Target, a MarR-type helix-turn-helix domain protein from Bacillales: MLNTYIKECLYFTANRLSRVITKMAEDEFAASGLSPTYAYLLMAVYEKEGISQKELGEILHLQPSTVTRLVEKLAVKGLVYNRVEGRMSLIYTTDKGKALEKVIHECWMNLRSRYGAILGHAEGDELSLRLYEVSDQLENKD

Starting binder, a nanobody (VHH): QVQLVESGGGLVQPGRSLRLSCAASGYDFSEYFYAWYRQAPGKQRELVASINHKGFPHYADSVKGRFTISRDNGKNTVYLQMNSLKPEDTAVYYCNVFGTRYWGQGTQVTVSS

The two are predicted to dock like this:
């Protein structure tokens, strides 16, 4: 009976998976000096210098207040700066922030390799894509 | 649809070099990451090298310093330059659109005296 509640509901299984993968990600991203959440924010800025905080929230699926706090922390670390253009805050990397791009990419690859070695690389990729699709479906049907 | 065709495999002596090529077609080549995997008999398929859309490479520890991955977006081709080959490098080498189910057919590399 309890095994059914634990195994057959997305709430419990998804949250358990989240905790497990977060520990792996924290271990692998330690080489960047950043937690995975901050590293992903920088990854978004690398793809579009001058990205708005609104766009960051949309791409990273984060609340506006969360994006604000993350950007402020990265700015204090000297990794990004913002420019205000009209009503928009646009985010840019500093030279120090840009210098982390290759290390952050390596951390991302190492995380994928770590869980891929356990799950099978094809299986890990399929699961990742499926989780993204399911999250999108559940958010858009709410 | 997506097609990947590997070439350049063969039989070589230890210490020699080979260059593998992976020709891609059927999509916008420049937007994707690519990888080389290999599989030796009785072993799991393992990542050898990958390259992102900006040309940033990643290498397995076992090949770092000996292998070089590169891409030519003008020719829709990914390369793996394999130097200082060892018998342990013997495997079927596969090209992959990174993070997807799109695989090439594989090319055999055999390193033996």
């Amino acid at each position: 009976m309890l095994n059914t509640y634990i195994k057959e509901c997305l709430y419990f299984t998804a949250n358990r998976l989240s905790r497990v993968i977060t520990k792996m990600a924290e271990d692998e991203f330690a080489a960047s000096g950043l937690s995975p959440t901050y590293a992903y924010l920088l990854m978004a800025v690398y793809e579009k210098e001058g990205i708005s905080q609104k766009e960051l929230g949309e791409i990273l699926h984060l609340q506006p207040s969360t994006v604000t706090r993350l950007v402020e922390k990265l700015a204090v670390k000297g990794l990004v700066y913002n420019r205000v253009e009209g009503r928009m805050s646009l985010i840019y990397t500093t030279d120090k922030g840009k210098a982390l791009e290759k290390v952050i990419h390596e951390c991302w690859m190492n995380l994928r390799s770590r869980y891929g070695a356990i799950l099978g690389h094809a299986e890990g990729d399929e699961l990742s894509l499926r989780l993204y699709e399911v999250s999108d479906q559940l958010e858009n049907k709410d | 649809q997506v097609q990947l065709v590997e070439s350049g495999g063969g039989l070589v002596q230890p210490g020699r070099s080979l260059r593998l090529s992976c020709a891609a077609s059927g999509y916008d080549f420049s937007e994707y990451f690519y990888a080389w995997y290999r599989q030796a008999p009785g072993k799991q398929r393992e990542l050898v090298a990958s390259i992102n859309h900006k040309g940033f490479p990643h290498y397995a520890d076992s090949v770092k310093g000996r292998f070089t991955i590169s891409r030519d977006n003008g020719k829709n081709t990914v390369y793996l330059q394999m130097n200082s080959l060892k018998p342990e490098d013997t495997a079927v080498y596969y090209c992959n659109v990174f993070g997807t189910r799109y695989w090439g057919q594989g090319t055999q590399v055999t390193v033996s005296s």

The site lay on the target's helices, where Trp108 and Met109 offered a nonpolar patch amid charged residues such as Glu47, Glu101, Lys102, Glu106 and Glu126. The nanobody met it through all three CDR loops and the framework. Numbering is sequential along each chain and follows no antibody scheme. All structures and binding changes were computed by a structure prediction model, and none was measured.

The first mutant combined Phe56Asn in CDR2 with Arg101Phe in CDR3. Phe56 had rested against target Glu101, Lys102 and His105, while Arg101 had formed a salt bridge with target Glu126. Compared with the starting design, the pair produced much looser predicted binding. The mutant could not be placed reliably on the target. Losing either the broad aromatic surface or the charge pair could have been responsible.

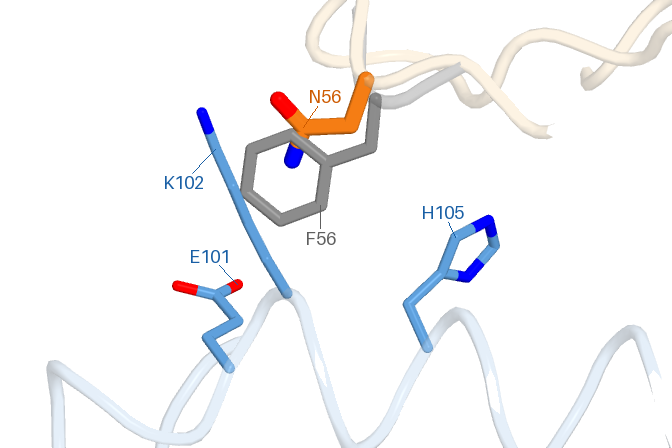
Phe56Asn laid onto the earlier design's pose by target Glu101, Lys102 and His105, with the old side chain gray, the new one orange and target residues blue. These views use one predicted model apiece and draw its polar contacts as dashes; a bond that most other predictions lack is treated as absent in the text.

Ser50Asn enlarged a CDR2 residue that had only grazed target Met109. In summary, the replacement was a predicted setback. Its pose was uncertain, but a longer polar amide may have fitted poorly beside the nonpolar methionine.

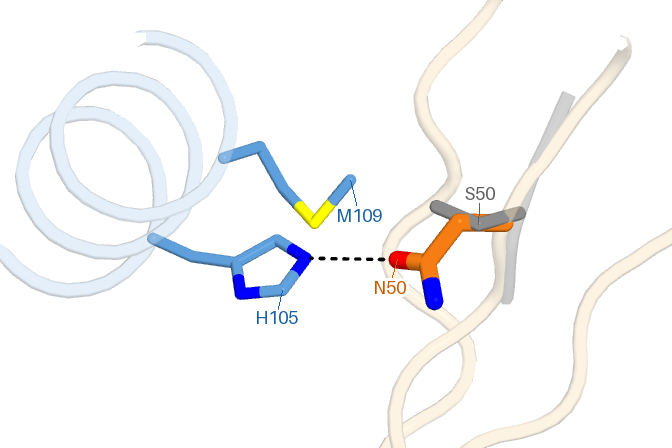
Ser50Asn with target His105 and Met109.

His53Tyr replaced a CDR2 hydrogen-bond partner of target Glu47. In the model, this appeared to compromise binding. No dependable pose emerged. Tyrosine can also donate a hydrogen bond, but its hydroxyl lies farther from the backbone and may have overshot the carboxylate.

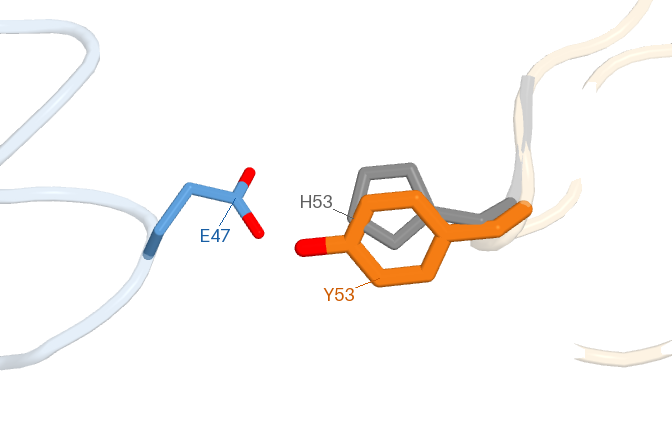
His53Tyr laid onto the earlier design's pose by target Glu47.

Asn52Arg, Phe56Gln and Arg101Pro were made together. Asn52, in CDR2, had lain against target His105, Phe56 against Glu101, Lys102 and His105, and Arg101 against Glu126. Predicted binding was much looser than for the best design so far, still the starting one. The interface was left undefined. Crowding at 52, loss of the ring at 56 and loss of the salt bridge were all plausible causes.

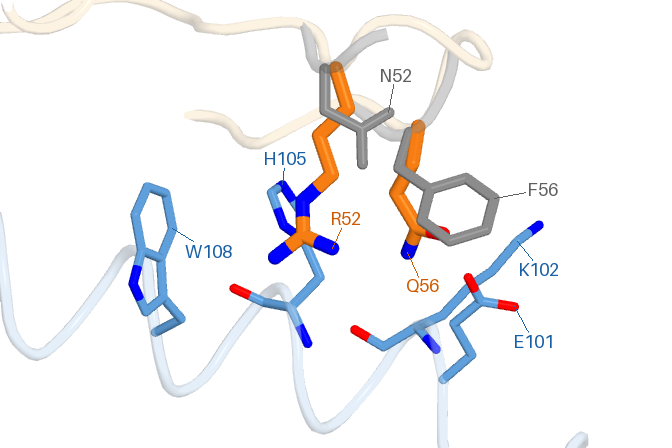
Phe56Gln and Asn52Arg laid onto the earlier design's pose by target Glu101, Lys102, His105 and Trp108.

Pro57Ala altered a CDR2 residue at the edge of the site, in faint contact with target Glu106. It amounted to a neutral change in predicted binding and was not kept. Alanine made the same marginal contact, suggesting that the loop did not depend on proline's rigidity.

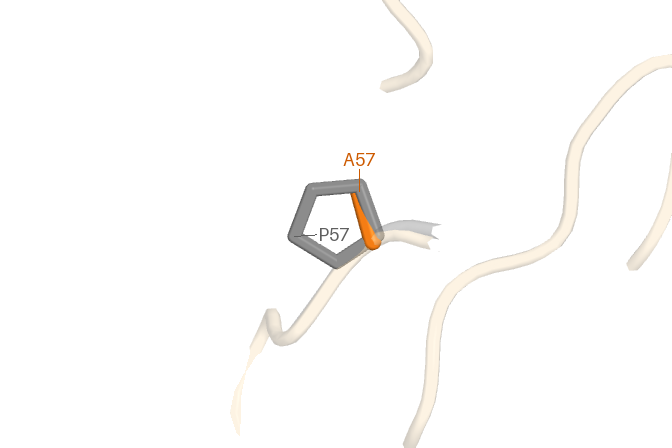
Pro57Ala, with no target residue close enough to be drawn.

Ser50His and Phe56Tyr changed the serine near target Met109 and the ring lying on target Glu101, Lys102 and His105. The combination appeared to weaken modelled binding. The new contacts could not be established. Both replacements added bulk, and either the imidazole at 50 or the extra hydroxyl at 56 may have lacked room.

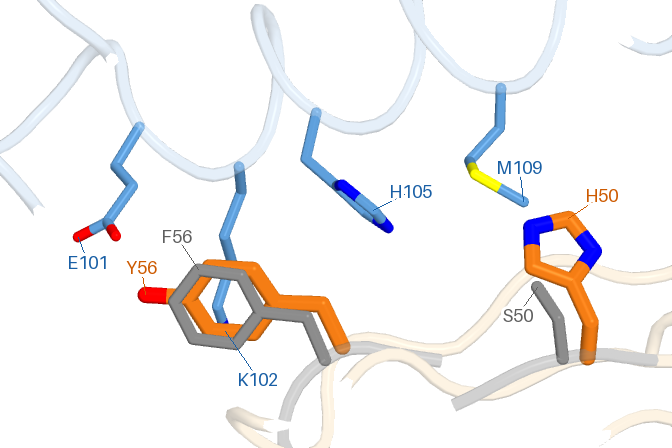
Phe56Tyr and Ser50His with target Glu101, Lys102, His105 and Met109.

The next mutant carried Asp28Thr and Tyr32Arg in CDR1 and Phe98Leu in CDR3. Of the old residues, only Phe98 had held a steady contact, against target Trp108, Met109 and Arg112. The set produced tighter predicted binding and became the best design so far. Leu98 kept the same partners, and the backbone of binder Gly99 gained a hydrogen bond to target Asp125, while Thr28 and Arg32 made no lasting contact. The smaller leucine may have let CDR3 settle closer, although the CDR1 replacements, which made the binder more positive near a rather acidic site, could also have contributed.

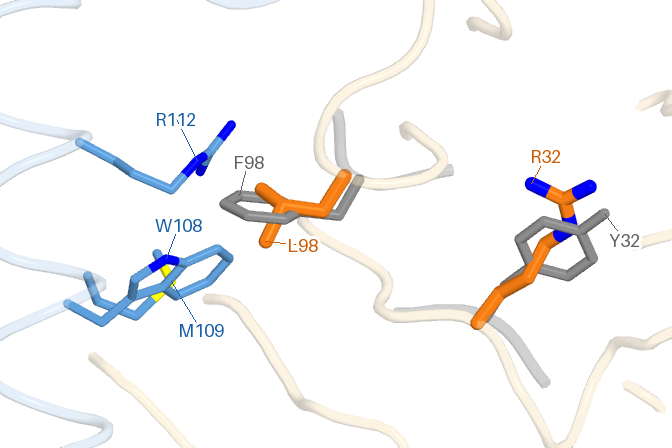
Phe98Leu and Tyr32Arg with target Trp108, Met109 and Arg112.

Asn52Asp, His53Arg and His58Phe all fell in CDR2. Asn52 had touched target His105, His53 had bonded to target Glu47, and His58 had lain on target Glu106 and Met109, hydrogen-bonding to the former. The predicted result was a large setback. No convincing complex was obtained. Aspartate brought negative charge toward an acidic surface, arginine was much longer than histidine, and phenylalanine could not hydrogen-bond, so the cause remained open.

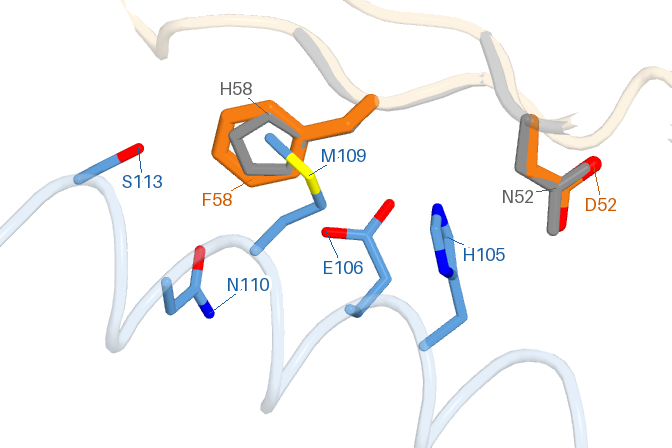
His58Phe and Asn52Asp laid onto the earlier design's pose by target His105, Glu106, Met109, Asn110 and Ser113.

Phe56Ser alone removed the ring that had covered target Glu101, Lys102 and His105. In the model, it appeared to compromise binding severely. The binder no longer had a well-defined position. This single replacement marked Phe56 as important, probably because serine could not cover the histidine ring and the aliphatic stems of the glutamate and lysine.

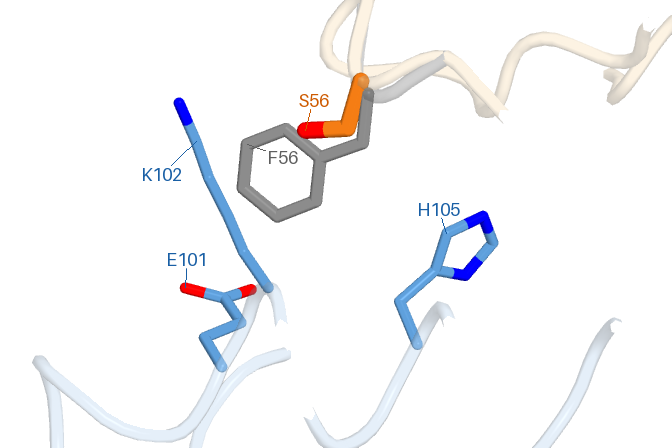
Phe56Ser laid onto the earlier design's pose by target Glu101, Lys102 and His105.

Ser50Pro, Leu98Ile and Gly99Ile followed. In the best design so far, Ser50 sat against target Met109, Leu98 against Trp108, Met109 and Arg112, and the Gly99 backbone bonded to Asp125. The mutant gave much looser predicted binding. Its placement was unreliable. Proline and β-branched isoleucine both restrict the backbone, which may have distorted CDR2 or CDR3.

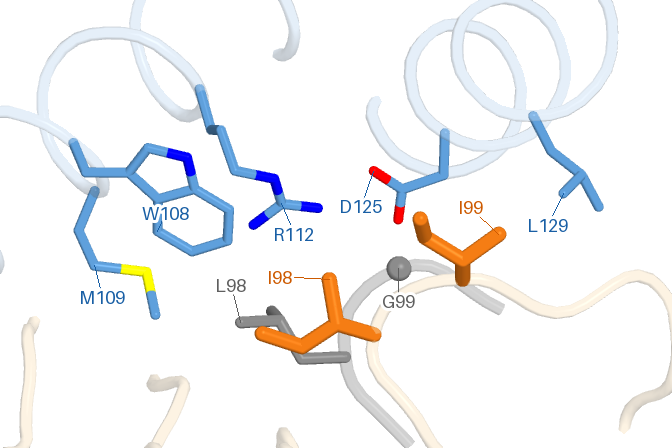
Leu98Ile and Gly99Ile with target Trp108, Met109, Arg112, Asp125 and Leu129.

Phe33Tyr in CDR1 and Leu98Trp enlarged side chains that had both leaned on target Trp108, with Leu98 also reaching Met109 and Arg112. Together they were a major setback in the prediction. The model settled on no clear arrangement. The space around the target's tryptophan may have been too tight for an added hydroxyl, an indole or both.

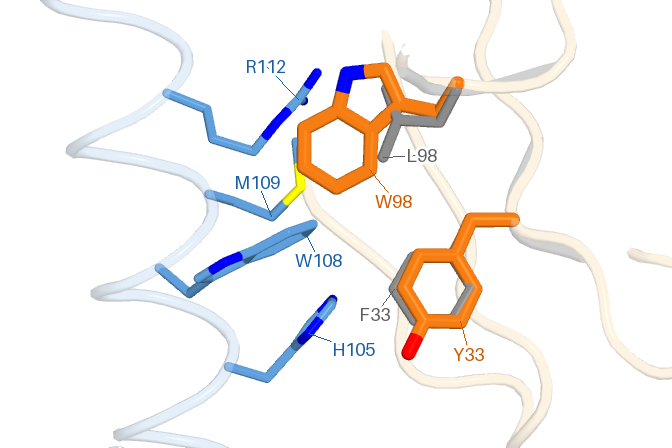
Leu98Trp and Phe33Tyr laid onto the earlier design's pose by target His105, Trp108, Met109 and Arg112.

Pro57Ala was then paired with His58Tyr. Pro57 had skimmed target Glu106, and His58 had hydrogen-bonded to it while lying against both it and Met109. The pair appeared to boost computed binding, and both replacements were carried forward. Ala57 had no steady partner. Tyr58 lay along target Glu106, Met109 and Asn110, and its hydrogen bond went to Asn110. Because Pro57Ala alone had been neutral in an earlier background, the gain probably came from tyrosine's longer reach along the helix.

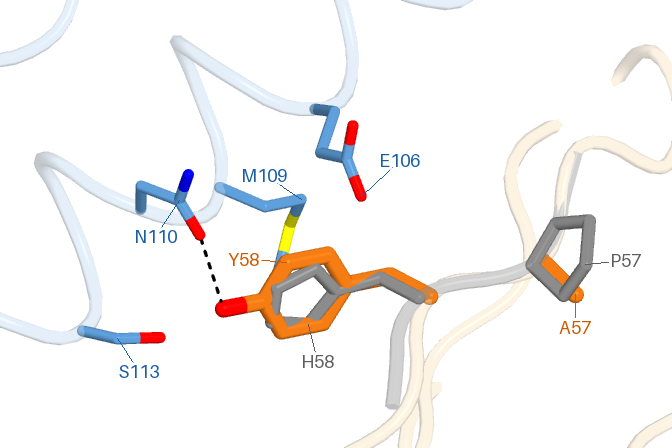
His58Tyr and Pro57Ala with target Glu106, Met109, Asn110 and Ser113.

Asn52Ala and Phe56His changed residues that had both contacted target His105, with Phe56 also spanning Glu101 and Lys102. Relative to the best design so far, predicted binding was far looser. No trustworthy pose was found. Both side chains shrank, which may have uncovered the target's histidine, and imidazole was probably a poor substitute for a nonpolar phenyl ring.

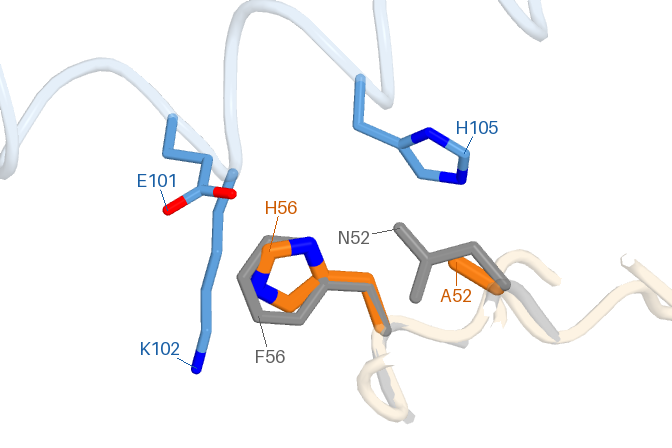
Phe56His and Asn52Ala laid onto the earlier design's pose by target Glu101, Lys102 and His105.

Arg32His was combined with Ala57Pro and Leu98Phe, the latter two restoring starting residues. Arg32 and Ala57 had lacked steady contacts, whereas Leu98 had nestled against target Trp108, Met109 and Arg112. Overall, this was a predicted setback. Phe98 touched the same target residues, and His32 and Pro57 engaged none consistently, so the contacts did not explain the loss. It was compatible with a preference for Leu98 or Arg32 without distinguishing them.

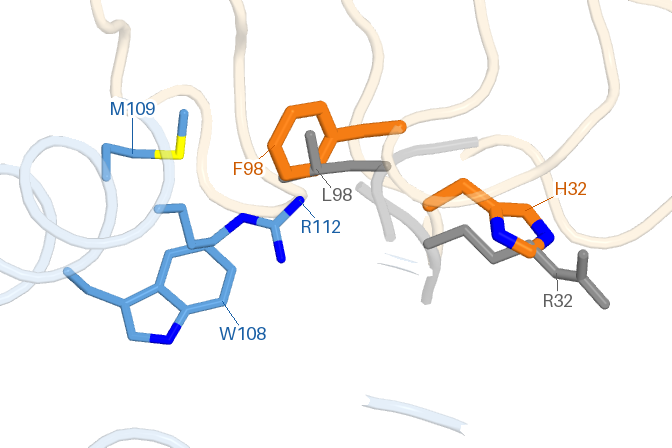
Leu98Phe and Arg32His with target Trp108, Met109 and Arg112.

His53Asp and Gly99Ser replaced the hydrogen-bond partner of target Glu47 and a glycine that by then only brushed target Arg112, Asp125 and Leu129. The mutant appeared to compromise modelled binding greatly. Its contacts could not be assigned. Aspartate would be expected to repel Glu47, and even a small side chain at 99 may have hindered the approach of CDR3.

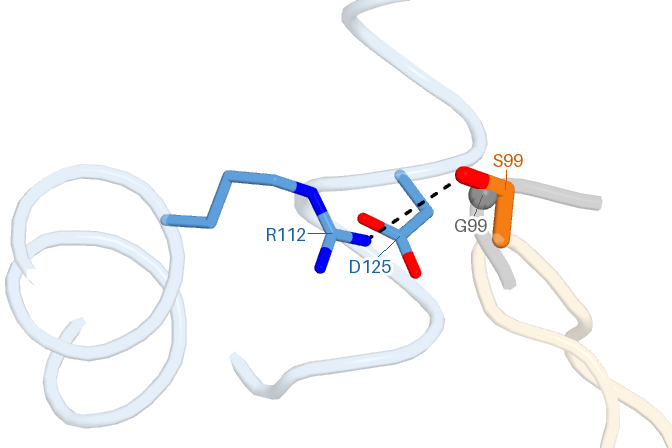
Gly99Ser with target Arg112 and Asp125.

Tyr58Trp enlarged the ring that had lain on target Glu106, Met109 and Asn110 and hydrogen-bonded to Asn110. It produced tighter predicted binding than the best design so far and was retained. Trp58 preserved the bond to Asn110 and rested on target Met109 and Ser113, giving up Glu106, while binder Ser50 regained its packing against Met109. The indole probably suited this spot by offering a wider nonpolar face along with a hydrogen-bond donor.

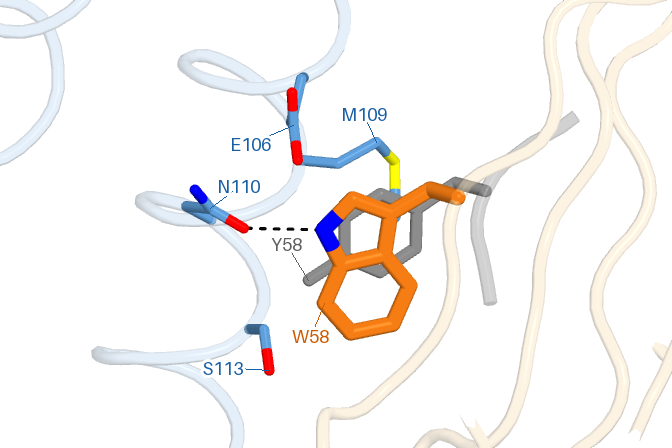
Tyr58Trp with target Glu106, Met109, Asn110 and Ser113.

Glu31Asp shortened a CDR1 side chain that had no lasting contact with the target. The prediction was a neutral change, and glutamate was kept. Asp31 likewise found no partner, as might be expected of a charge-conserving replacement outside the interface.

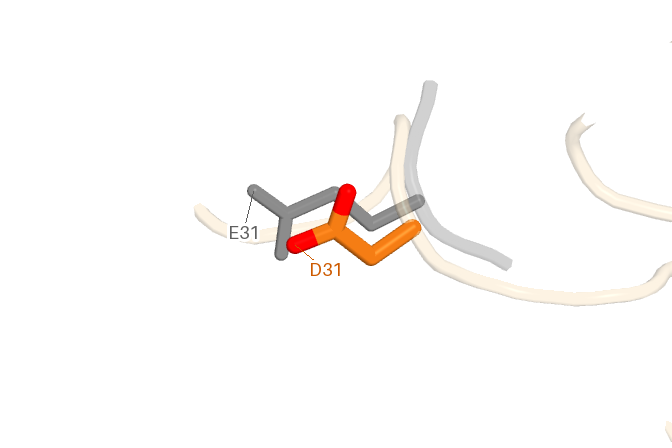
Glu31Asp, with no target residue close enough to be drawn.

The best design overall carried Asp28Thr, Tyr32Arg, Pro57Ala, His58Trp and Phe98Leu. Its predicted binding was far better than that of the starting design, though its interface was modelled with only moderate confidence.

Final binder: QVQLVESGGGLVQPGRSLRLSCAASGYTFSERFYAWYRQAPGKQRELVASINHKGFAWYADSVKGRFTISRDNGKNTVYLQMNSLKPEDTAVYYCNVLGTRYWGQGTQVTVSS

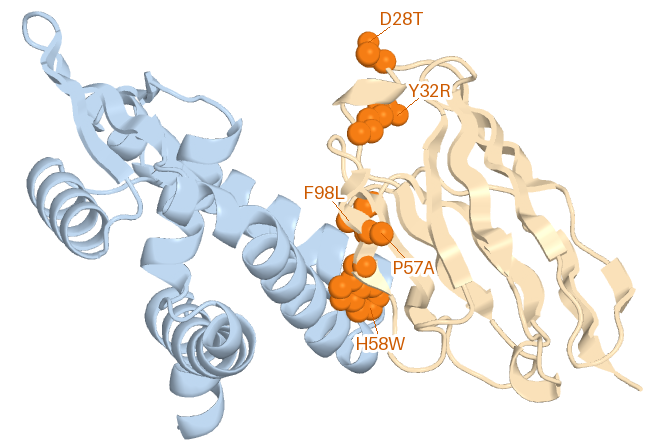
The whole final complex, with the target pale blue, the binder pale orange and side chains that differ from the start as orange spheres.

The predictions favored a binder that covered the target helix from Glu101 to Ser113 with well-fitted, largely nonpolar side chains. Phe56 lay across target Glu101, Lys102 and His105, helped at His105 by Asn52. Phe33 met target Trp108, and a medium-sized leucine at 98 met Trp108, Met109 and Arg112, although its advantage over phenylalanine was never isolated. Position 58 did best with a large aromatic residue able to hydrogen-bond to target Asn110, with tryptophan ahead of tyrosine.

Around this core, the favored design paired donors and positive charges with the target's glutamates: His53 with Glu47, Lys54 with Glu47 and Glu101, and Arg101 with Glu126. Lys54 also bonded to the backbone of target Tyr46 and lay near the like charge of Lys98, while framework Tyr37 and Leu47 rested on target His121. These last three binder positions were never varied.

Binder positions 31 and 57 tolerated the modest replacements tried. The predictions argued most directly against serine at 56, tyrosine at 53 and asparagine at 50. On the weaker evidence of combined mutants, they also discouraged other substitutes for Phe56, added bulk around target Trp108, acidic residues at 52 or 53, loss of Arg101 and any side chain in place of Gly99.